# Minibinder mutations against a Burkholderiales LEA type 2 family protein

The target is an LEA type 2 family protein from a Burkholderiales bacterium.

Target sequence: MGSISRFVYGLACLTALAACAMLPSRFESPKLTLAGISLIEVGLFEQRFNLRLRVQNPNERELPLQALIYEVEINDRPFGSGVARKPVTIPGFGSAVVEVEMVSNLASVLRQLGELDKNGASRLRYRLRGNAVIGPHGSRVPFQQTGEVGIPRFNEEAGSPLY

Starting binder sequence: NDSESLLALIERVFRIYDRIQEVAAEKAEAEEEGDEEEEEELEEEIEELVRIFKKVLWKILSKIFSIAQ

Modelled complex:
């Protein structure tokens, strides 16, 4: 009884391990990039922005996005954040643009403006990070993307190219 | 269409912020002294300064983030 039962359970464990190895364990995290940002509202305590986030699905299976939890840092300091429930299915090997709101507070904004004034910086570094909530069980998949944006110089030529 | 540089706008928004704090301190003194007329006048000045602050801040942030696209 014991030896045969241990052998059967040992074989079952091996098949279970093989089954786990046969699952698509090579799920690749989606890549989220900041495709655009625009200002919605300036209040005394909060500033609201619209973010356009491009979600790229590197997997063959479609990606059922349910929600996003995200933070934006500028020059390594917190700037704004948000949570958005935006159910959208990203095609396999495809992408979609998701529009979400971000909220920043006045202290964060003034801190960033003060850094620009002191340093005379012509570029802003940003970091977009957070979690994508995927599928009916709400699996949390982390994401992070960094980038830079140039700051306009006021005295550039005002030549108007035709479109 | 305002041709002020981004740095000039940033300096301006900080000056307005500082002025708001100064007027708020004057209003607190007027309140402590019981001068209701001065307190009301200072509150109206704060409201105007806040309105200007928001406009300048909108301009700054629109310039910074319109290029991120």
């Amino acid at each position: 009884m014991g030896s045969i039962s241990r052998f059967v359970y040992g074989l079952a464990c091996l098949t279970a391990l093989a089954a786990c190895a046969m699952l698509p364990s090579r799920f690749e995290s989606p890549k989220l990039t900041l495709a655009g940002i625009s200002l919605i509202e300036v209040g005394l305590f909060e500033q609201r922005f619209n973010l356009r986030l491009r979600v790229q699905n590197p997997n063959e299976r479609e990606l059922p996005l349910q929600a996003l939890i995200y933070e934006v840092e500028i020059n390594d300091r917190p700037f704004g954040s948000g949570v958005a429930r935006k159910p959208v299915t990203i095609p396999g090997f495809g992408s979609a643009v998701v529009e979400v709101e971000m909220v920043s507070n006045l202290a964060s904004v003034l801190r960033q403006l003060g850094e620009l004034d002191k340093n005379g910086a012509s570029r802003l570094r940003y970091r977009l990070r957070g979690n994508a909530v995927i599928g009916p069980h709400g699996s949390r998949v982390p994401f992070q993307q960094t980038g830079e944006v140039g700051i306009p110089r006021f005295n550039e030529e005002a030549g108007s190219p035709l479109y | 269409n305002d041709s002020e540089s981004l740095l000039a706008l940033i300096e301006r928004v900080f000056r307005i912020y500082d002025r708001i704090q100064e007027v708020a301190a004057e209003k607190a003194e007027a309140e402590e002294e019981g001068d209701e007329e001065e307190e009301e006048e200072l509150e109206e000045e704060i409201e105007e300064l806040v309105r200007i602050f928001k406009k300048v801040l909108w301009k700054i942030l629109s310039k910074i983030f319109s290029i991120a696209q």

All structures and outcomes here are computer predictions, with a model's rating of the interface standing in for measured binding.

## Valine 50 to glutamate, isoleucine 67 to valine

The first variant changes two residues in the binder's second helix: Val50, which rests on the target's Leu44, and Ile67, which rests on its Pro152. Predicted affinity is higher than for the starting design, so both mutations are kept in what becomes the current lead.

Glu50 still meets Leu44, probably through the hydrocarbon part of its side chain, while Val67 only grazes the target's Ser38 and Leu39. The binder's Ser66 gains a backbone hydrogen bond with Leu39, and its Leu7 and Phe65 reach the target's Asp117 and Leu124. These additions may explain the gain, which cannot be assigned to either mutation.

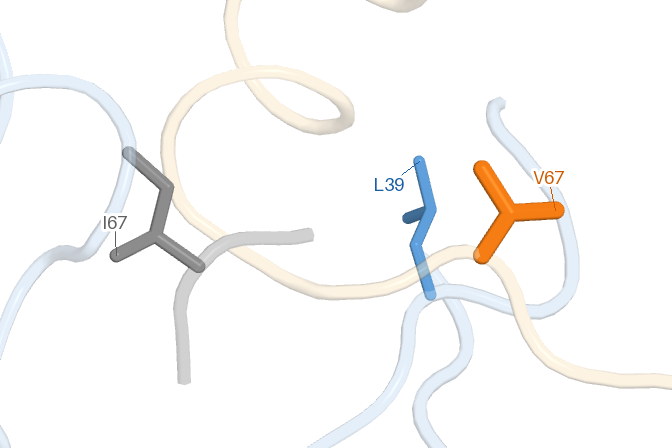
Isoleucine 67 to valine near the target's Leu39, with the old binder laid onto the new pose; close-ups show old side chains in gray, new ones in orange and target residues in blue. Here and below, any dashes link polar atoms that lie close in one sampled model; a bond that most other predictions lack is treated as absent in the text.

## Tyrosine 17 to histidine

Tyr17, in the binder's first helix, lies against the target's helical Leu106 and Leu110. With histidine here, the variant underperforms the current lead in silico by a wide margin.

His17 finds no lasting contact, the binder shifts on the target, and its Phe14 leaves the target's Gly114. A smaller, more polar ring may cover the leucines less well, but the size of the loss could owe more to the shifted pose in this particular design.

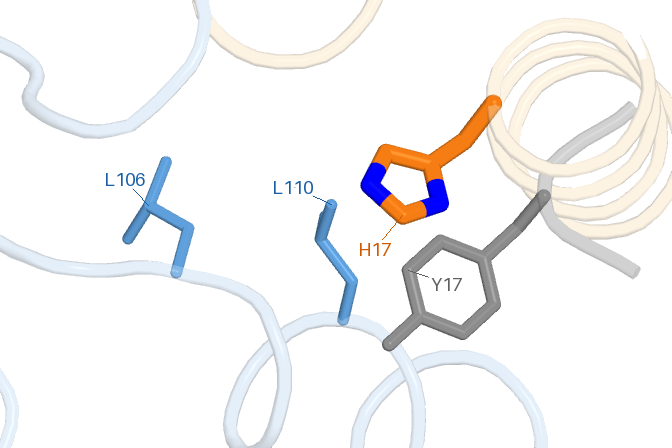
Tyrosine 17 to histidine, with the target's Leu106 and Leu110.

## Isoleucine 10 to tyrosine

Ile10 of the binder's first helix touches the target's Leu113 and Asp117. The predicted effect of tyrosine is negative.

Tyr10 keeps only Leu113, and the binder's Leu7 and Phe14 lose their contacts with the target's Asp117 and Gly114. An aromatic ring may be too bulky to let the two helices sit as they did.

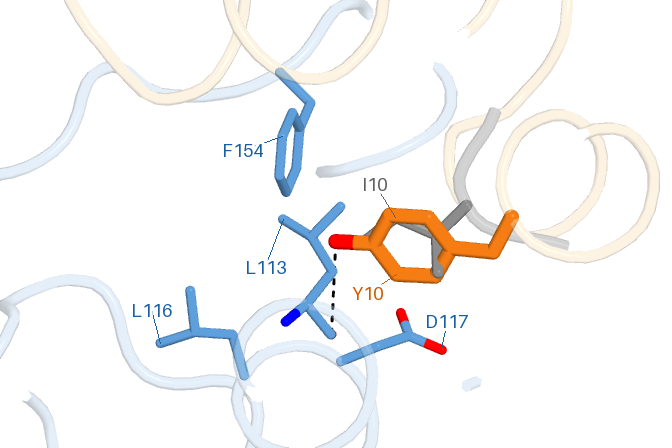
Isoleucine 10 to tyrosine, with the target's Leu113, Leu116, Asp117 and Phe154.

## Tyrosine 17 to asparagine, valine 67 to glutamine

This variant puts polar amides in place of the binder's Tyr17, on the target's Leu106 and Leu110, and Val67, at the edge of its Ser38 and Leu39. It is inferior to the current lead by the score.

Asn17 just brushes Leu110, and Gln67 has no stable partner. The backbone hydrogen bonds from the binder's Ser66 and Ala68 to Leu39 also disappear. Both ends of the interface seem to loosen, and either mutation could be responsible.

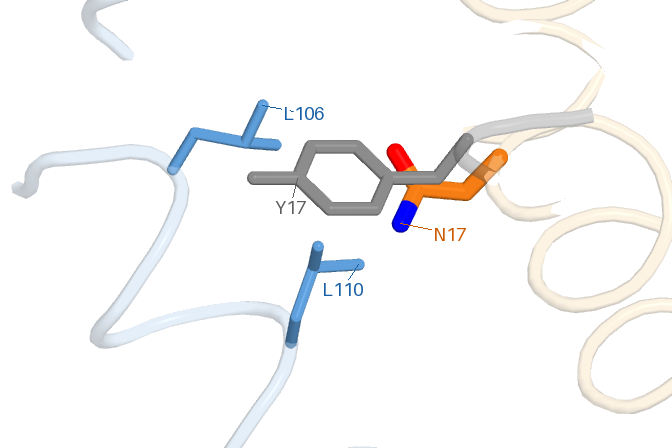
Tyrosine 17 to asparagine, with the target's Leu106 and Leu110.

## Phenylalanine 65 to isoleucine, alanine 68 to isoleucine

Near the end of the binder's second helix, Phe65 contacts the target's Ile37, Phe49, Phe79 and Leu124. Ala68 touches its Ser38 and forms a backbone hydrogen bond with Leu39. The double isoleucine variant outperforms the current lead in silico and takes its place.

Ile65 lies along the target's strand residues Ile37, Ser38, Leu39 and Phe49, while Ile68 reaches Val149. The binder's Val67 now meets the target's Ile151 and Pro152, and Gln69 hydrogen-bonds to the backbone of Ile37. Branched hydrophobic side chains appear, as a pair, to seat this end well enough to offset some losses, including the Ser66 hydrogen bond.

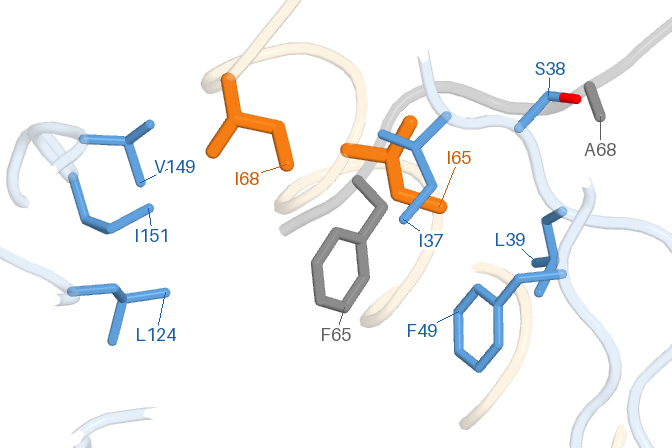
Phenylalanine 65 to isoleucine and alanine 68 to isoleucine, with the target's Ile37, Ser38, Leu39, Phe49, Leu124, Val149 and Ile151.

## Isoleucine 10 to phenylalanine, lysine 54 to valine

The binder's Ile10 sits on the target's Leu113 and Asp117, and Lys54, in the second helix, stretches across its Val42, Gly43 and Leu44. Mutating both gives lower predicted affinity.

Phe10 adds contacts with the target's Leu116 and Phe154, while the short Val54 misses Gly43. More contact evidently need not mean a better fit. The result agrees with position 10 disfavoring aromatic rings, though valine may share the blame.

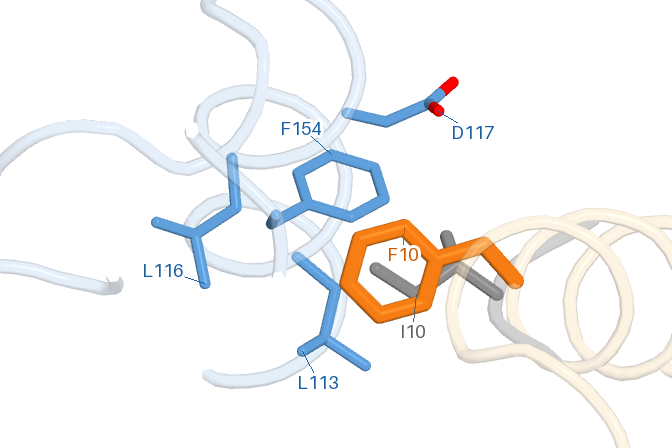
Isoleucine 10 to phenylalanine, with the target's Leu113, Leu116, Asp117 and Phe154.

## Glutamate 45 to lysine

Glu45, in the binder's second helix, has no consistent contact with the target. Reversing its charge leaves predicted affinity about the same, and the mutation is not kept.

Lys45 makes no regular contact either, so the position is probably too far from the target for its charge to matter.

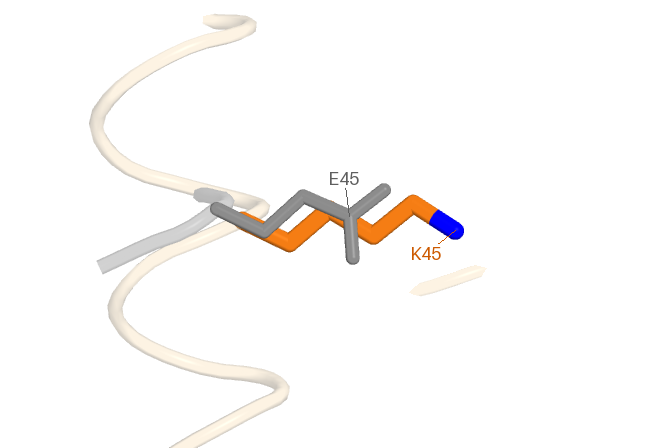
Binder glutamate 45 to lysine, with no target residue near enough to draw.

## Lysine 54 to leucine, leucine 61 to threonine

The binder's Lys54 covers the target's Val42, Gly43 and Leu44, and two helical turns along, Leu61 rests on its Leu39. The predicted effect of this pair is strongly negative.

The model cannot place the variant reliably, so there are no new contacts to read. A small polar threonine may leave the hydrophobic Leu39 poorly covered, but this variant does not separate the two mutations.

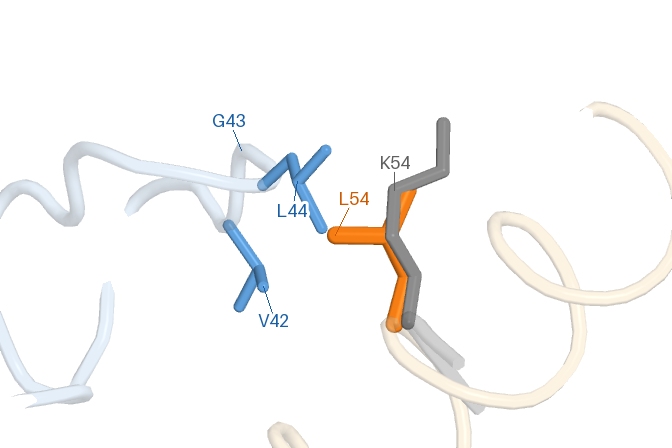
Lysine 54 to leucine, with the target's Val42, Gly43 and Leu44.

## Leucine 7 to proline

Leu7, early in the binder's first helix, skims the target's Leu116 and Asp117. By the score, the proline variant is level with the current lead, which stays in place.

Pro7 touches the target's Phe154 instead. Proline is often tolerated near the start of a helix, and here it seems to trade one peripheral contact for another.

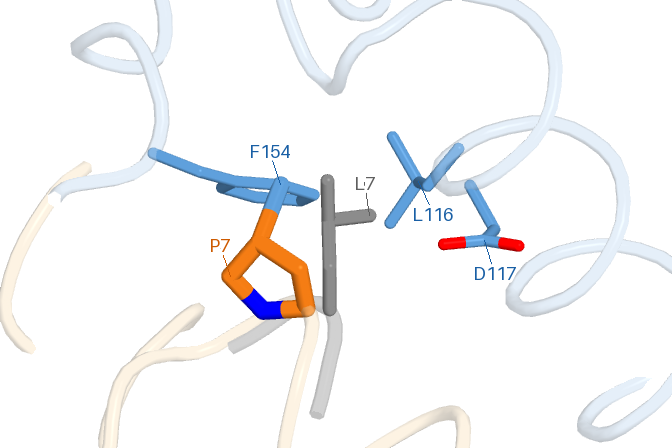
Leucine 7 to proline, with the target's Leu116, Asp117 and Phe154.

## Isoleucine 60 to threonine

Ile60, in the binder's second helix, leans on the target's Leu113. Threonine proves superior by the score, and this variant becomes the current lead.

Thr60 retains Leu113, while the binder's Leu61 and Ile64 gain contacts with the target's Val109 and Leu116. Threonine is branched like isoleucine but smaller, which may let its neighbors settle closer to the target helix.

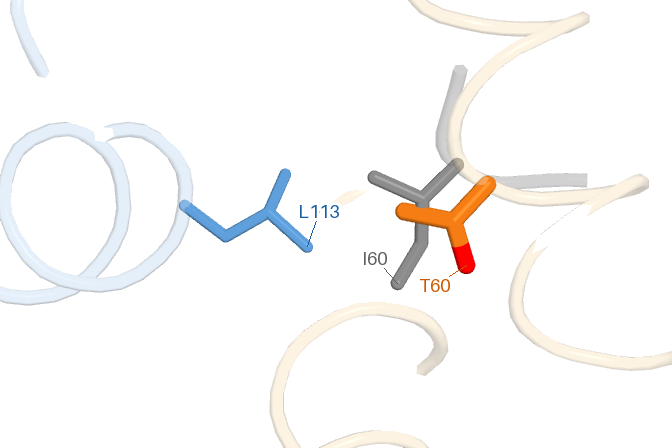
Isoleucine 60 to threonine, with the target's Leu113.

## Tyrosine 17 to phenylalanine, leucine 57 to phenylalanine

The binder's Tyr17 touches the target's Leu106 and Leu110, and Leu57, in the second helix, touches its Val42 and Gln47. With phenylalanine at both positions, predicted affinity is much lower.

Phe17 keeps both leucines, and Phe57 extends to the target's Leu106, Val109 and Leu113. Meanwhile the binder's Lys54 loses Gly43 and Ile64 loses Leu116. The larger residue at 57 may crowd the middle of the interface, although an effect of removing the tyrosine hydroxyl cannot be excluded.

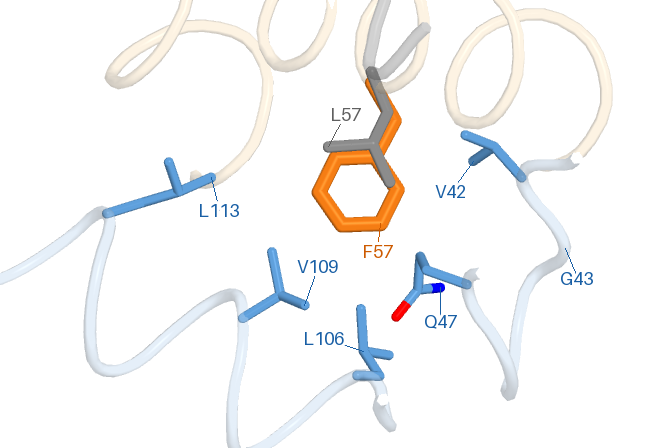
Leucine 57 to phenylalanine, with the target's Val42, Gly43, Gln47, Leu106, Val109 and Leu113.

## Tyrosine 17 to histidine, tryptophan 58 to arginine

Here the binder's Tyr17, on the target's Leu106 and Leu110, changes together with Trp58, which spans the target strand from Leu39 to Val42. The predicted effect is neutral, and neither mutation is carried forward.

His17 holds on to Leu110. Arg58 touches Leu39 and Val42 and hydrogen-bonds to the backbone of the target's Ile40. The earlier penalty for histidine thus depends on context: the mutations adopted since then, or the arginine, may steady the pose.

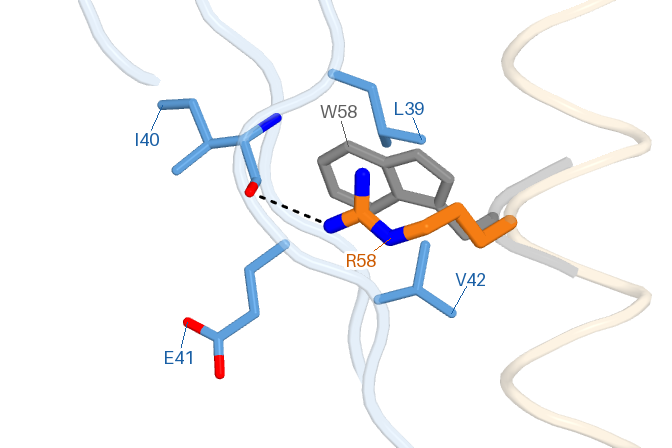
Tryptophan 58 to arginine, with the target's Leu39, Ile40, Glu41 and Val42.

## Tryptophan 58 to arginine

This variant changes only the binder's Trp58, which covers the target's Leu39, Ile40, Glu41 and Val42. It performs about as well as the current lead in silico and is not adopted.

Arg58 touches just Val42, without the hydrogen bond to Ile40. The tryptophan's broad coverage of the strand therefore looks dispensable.

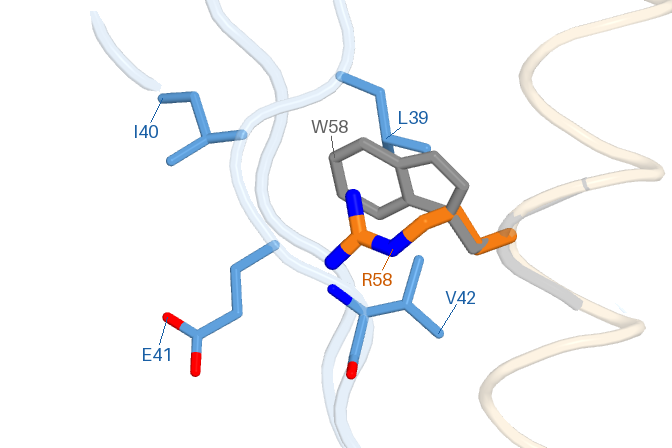
Tryptophan 58 to arginine as a single mutation, with the target's Leu39, Ile40, Glu41 and Val42.

## Phenylalanine 14 to isoleucine, phenylalanine 53 to valine

Phe14, in the binder's first helix, lies over the target's Leu110, Leu113 and Gly114, while Phe53, in the second, meets its Leu106. The variant with both rings removed is far inferior by the score.

Ile14 retains only Leu110, and Val53 makes a glancing contact with the target's Leu44. The binder's Tyr17 moves to Leu44 and hydrogen-bonds to its backbone, while Lys54 loses that residue. The smaller side chains probably leave the target helix underpacked and let the interface rearrange, though their separate shares are unknown.

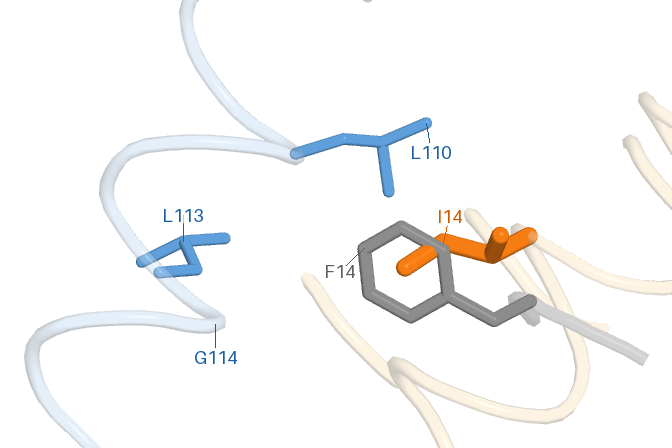
Phenylalanine 14 to isoleucine, with the target's Leu110, Leu113 and Gly114.

## Lysine 54 to glutamine, isoleucine 65 to proline

The binder's Lys54 contacts the target's Val42, Gly43 and Leu44, and Ile65 contacts its Ile37, Ser38, Leu39 and Phe49. Predicted affinity is far lower with these two mutations.

No dependable binding arrangement emerges from the model. Proline lacks the backbone NH that a helix needs and could distort the segment that meets the target's strands, making it the likelier cause, though it is not tested alone.

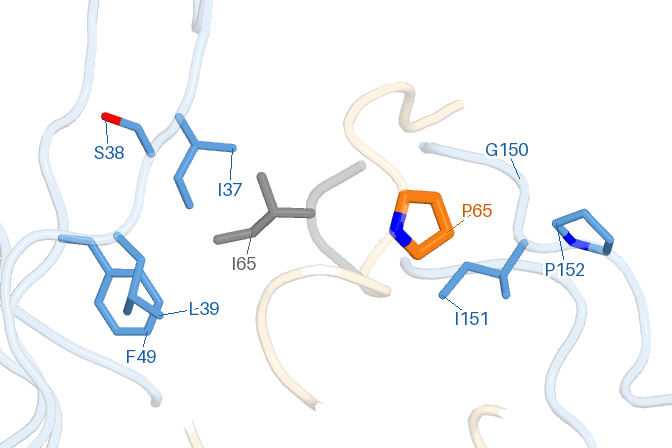
Isoleucine 65 to proline, with the variant laid onto the earlier design's pose near the target's Ile37, Ser38, Leu39, Phe49, Gly150, Ile151 and Pro152.

## Tryptophan 58 to arginine, valine 67 to alanine

The binder's Trp58 lies along the target's Leu39 to Val42, and Val67 touches its Ile151 and Pro152. Changing both makes little difference in silico, so the current lead stands.

Arg58 meets Leu39 and Val42 and again hydrogen-bonds to the Ile40 backbone, while Ala67 keeps only Pro152. Neither position appears to need all of its former contacts.

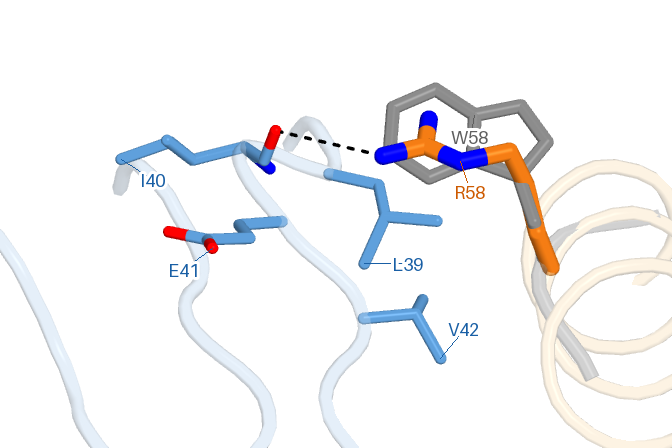
Tryptophan 58 to arginine in the variant with Ala67, shown with the target's Leu39, Ile40, Glu41 and Val42.

## Lysine 54 to leucine, tryptophan 58 to serine

The binder's Lys54 covers the target's Val42 to Leu44, and Trp58 covers Leu39 to Val42. Predicted affinity is essentially unchanged, and the pair is not kept.

Leu54 preserves all of the lysine's contacts, suggesting that reach matters more than charge here. Ser58 touches only Val42, and the binder's Leu57 loses the target's Gln47. Since Leu54 is tolerated in this setting, Thr61 becomes the stronger suspect in the earlier variant that combined them.

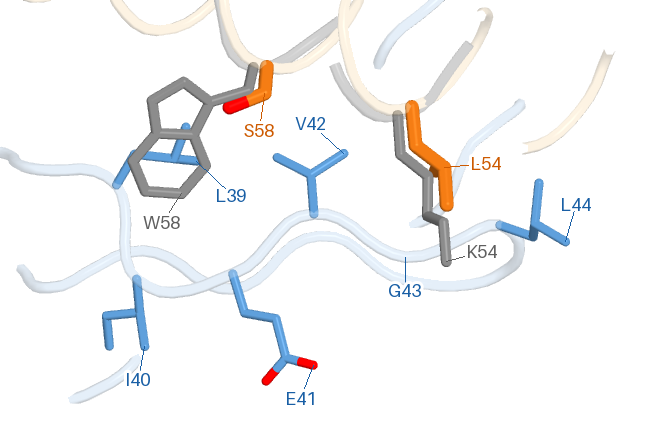
Lysine 54 to leucine and tryptophan 58 to serine, with the target's Leu39, Ile40, Glu41, Val42, Gly43 and Leu44.

## Valine 67 to alanine

The binder's Val67, against the target's Ile151 and Pro152, is now shortened on its own. The variant ties with the current lead by the score and does not replace it.

Ala67 keeps Pro152 and gives up Ile151, so a methyl group seems sufficient at this edge of the interface.

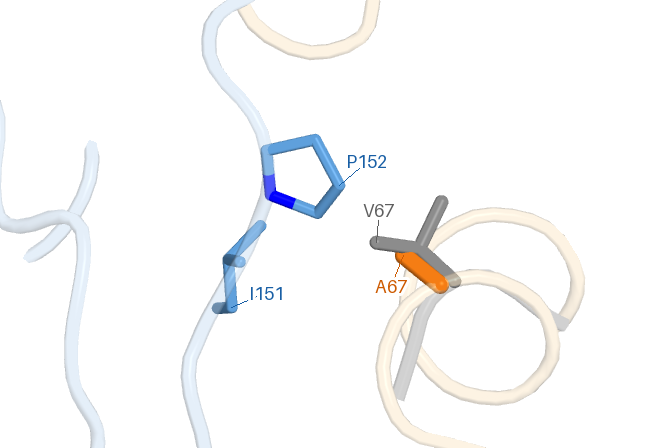
Valine 67 to alanine, with the target's Ile151 and Pro152.

## Final design

The best design carries valine 50 to glutamate, isoleucine 60 to threonine, phenylalanine 65 to isoleucine, isoleucine 67 to valine and alanine 68 to isoleucine. Its predicted affinity is far higher than that of the starting design, and its interface is modelled with confidence.

Final binder sequence: NDSESLLALIERVFRIYDRIQEVAAEKAEAEEEGDEEEEEELEEEIEELERIFKKVLWKTLSKIISVIQ

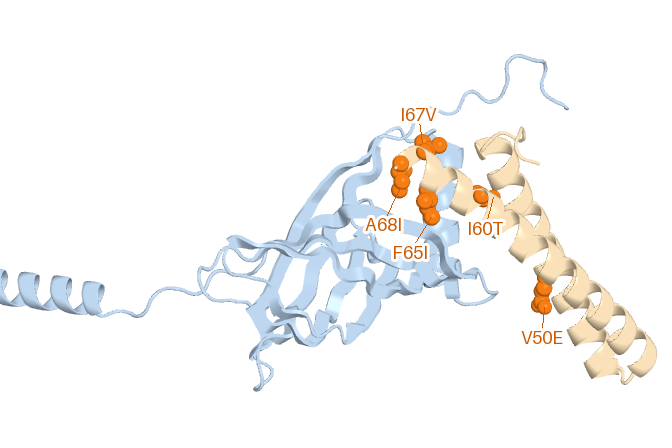
The whole final complex, with the target in pale blue, the binder in pale orange and side chains that differ from the start as orange spheres.

## What the predictions favor

The predictions favor well-fitted hydrophobic packing on the target helix from Leu106 to Asp117 and on the strand and loop from Ile37 to Leu44. Against the helix, they favor isoleucine over an aromatic ring at binder position 10, phenylalanines at 14 and 53, and the smaller threonine at 60. Tyrosine is the safest choice at 17, where histidine is tolerated only in one context.

On the strand side, the preferred designs keep leucines at binder positions 57 and 61 and a side chain at 54 long enough to span the target's Val42 to Leu44. Isoleucines at 65 and 68 together suit the target's Ile37, Phe49 and Val149. Binder positions 7, 45 and 58 accept quite different residues, and 67 can be valine or alanine.

The changes to avoid are aromatic bulk at 10 and shrinking both 14 and 53. Phenylalanine at 57, threonine at 61 and proline at 65 are also suspect, although each appears only alongside a second mutation.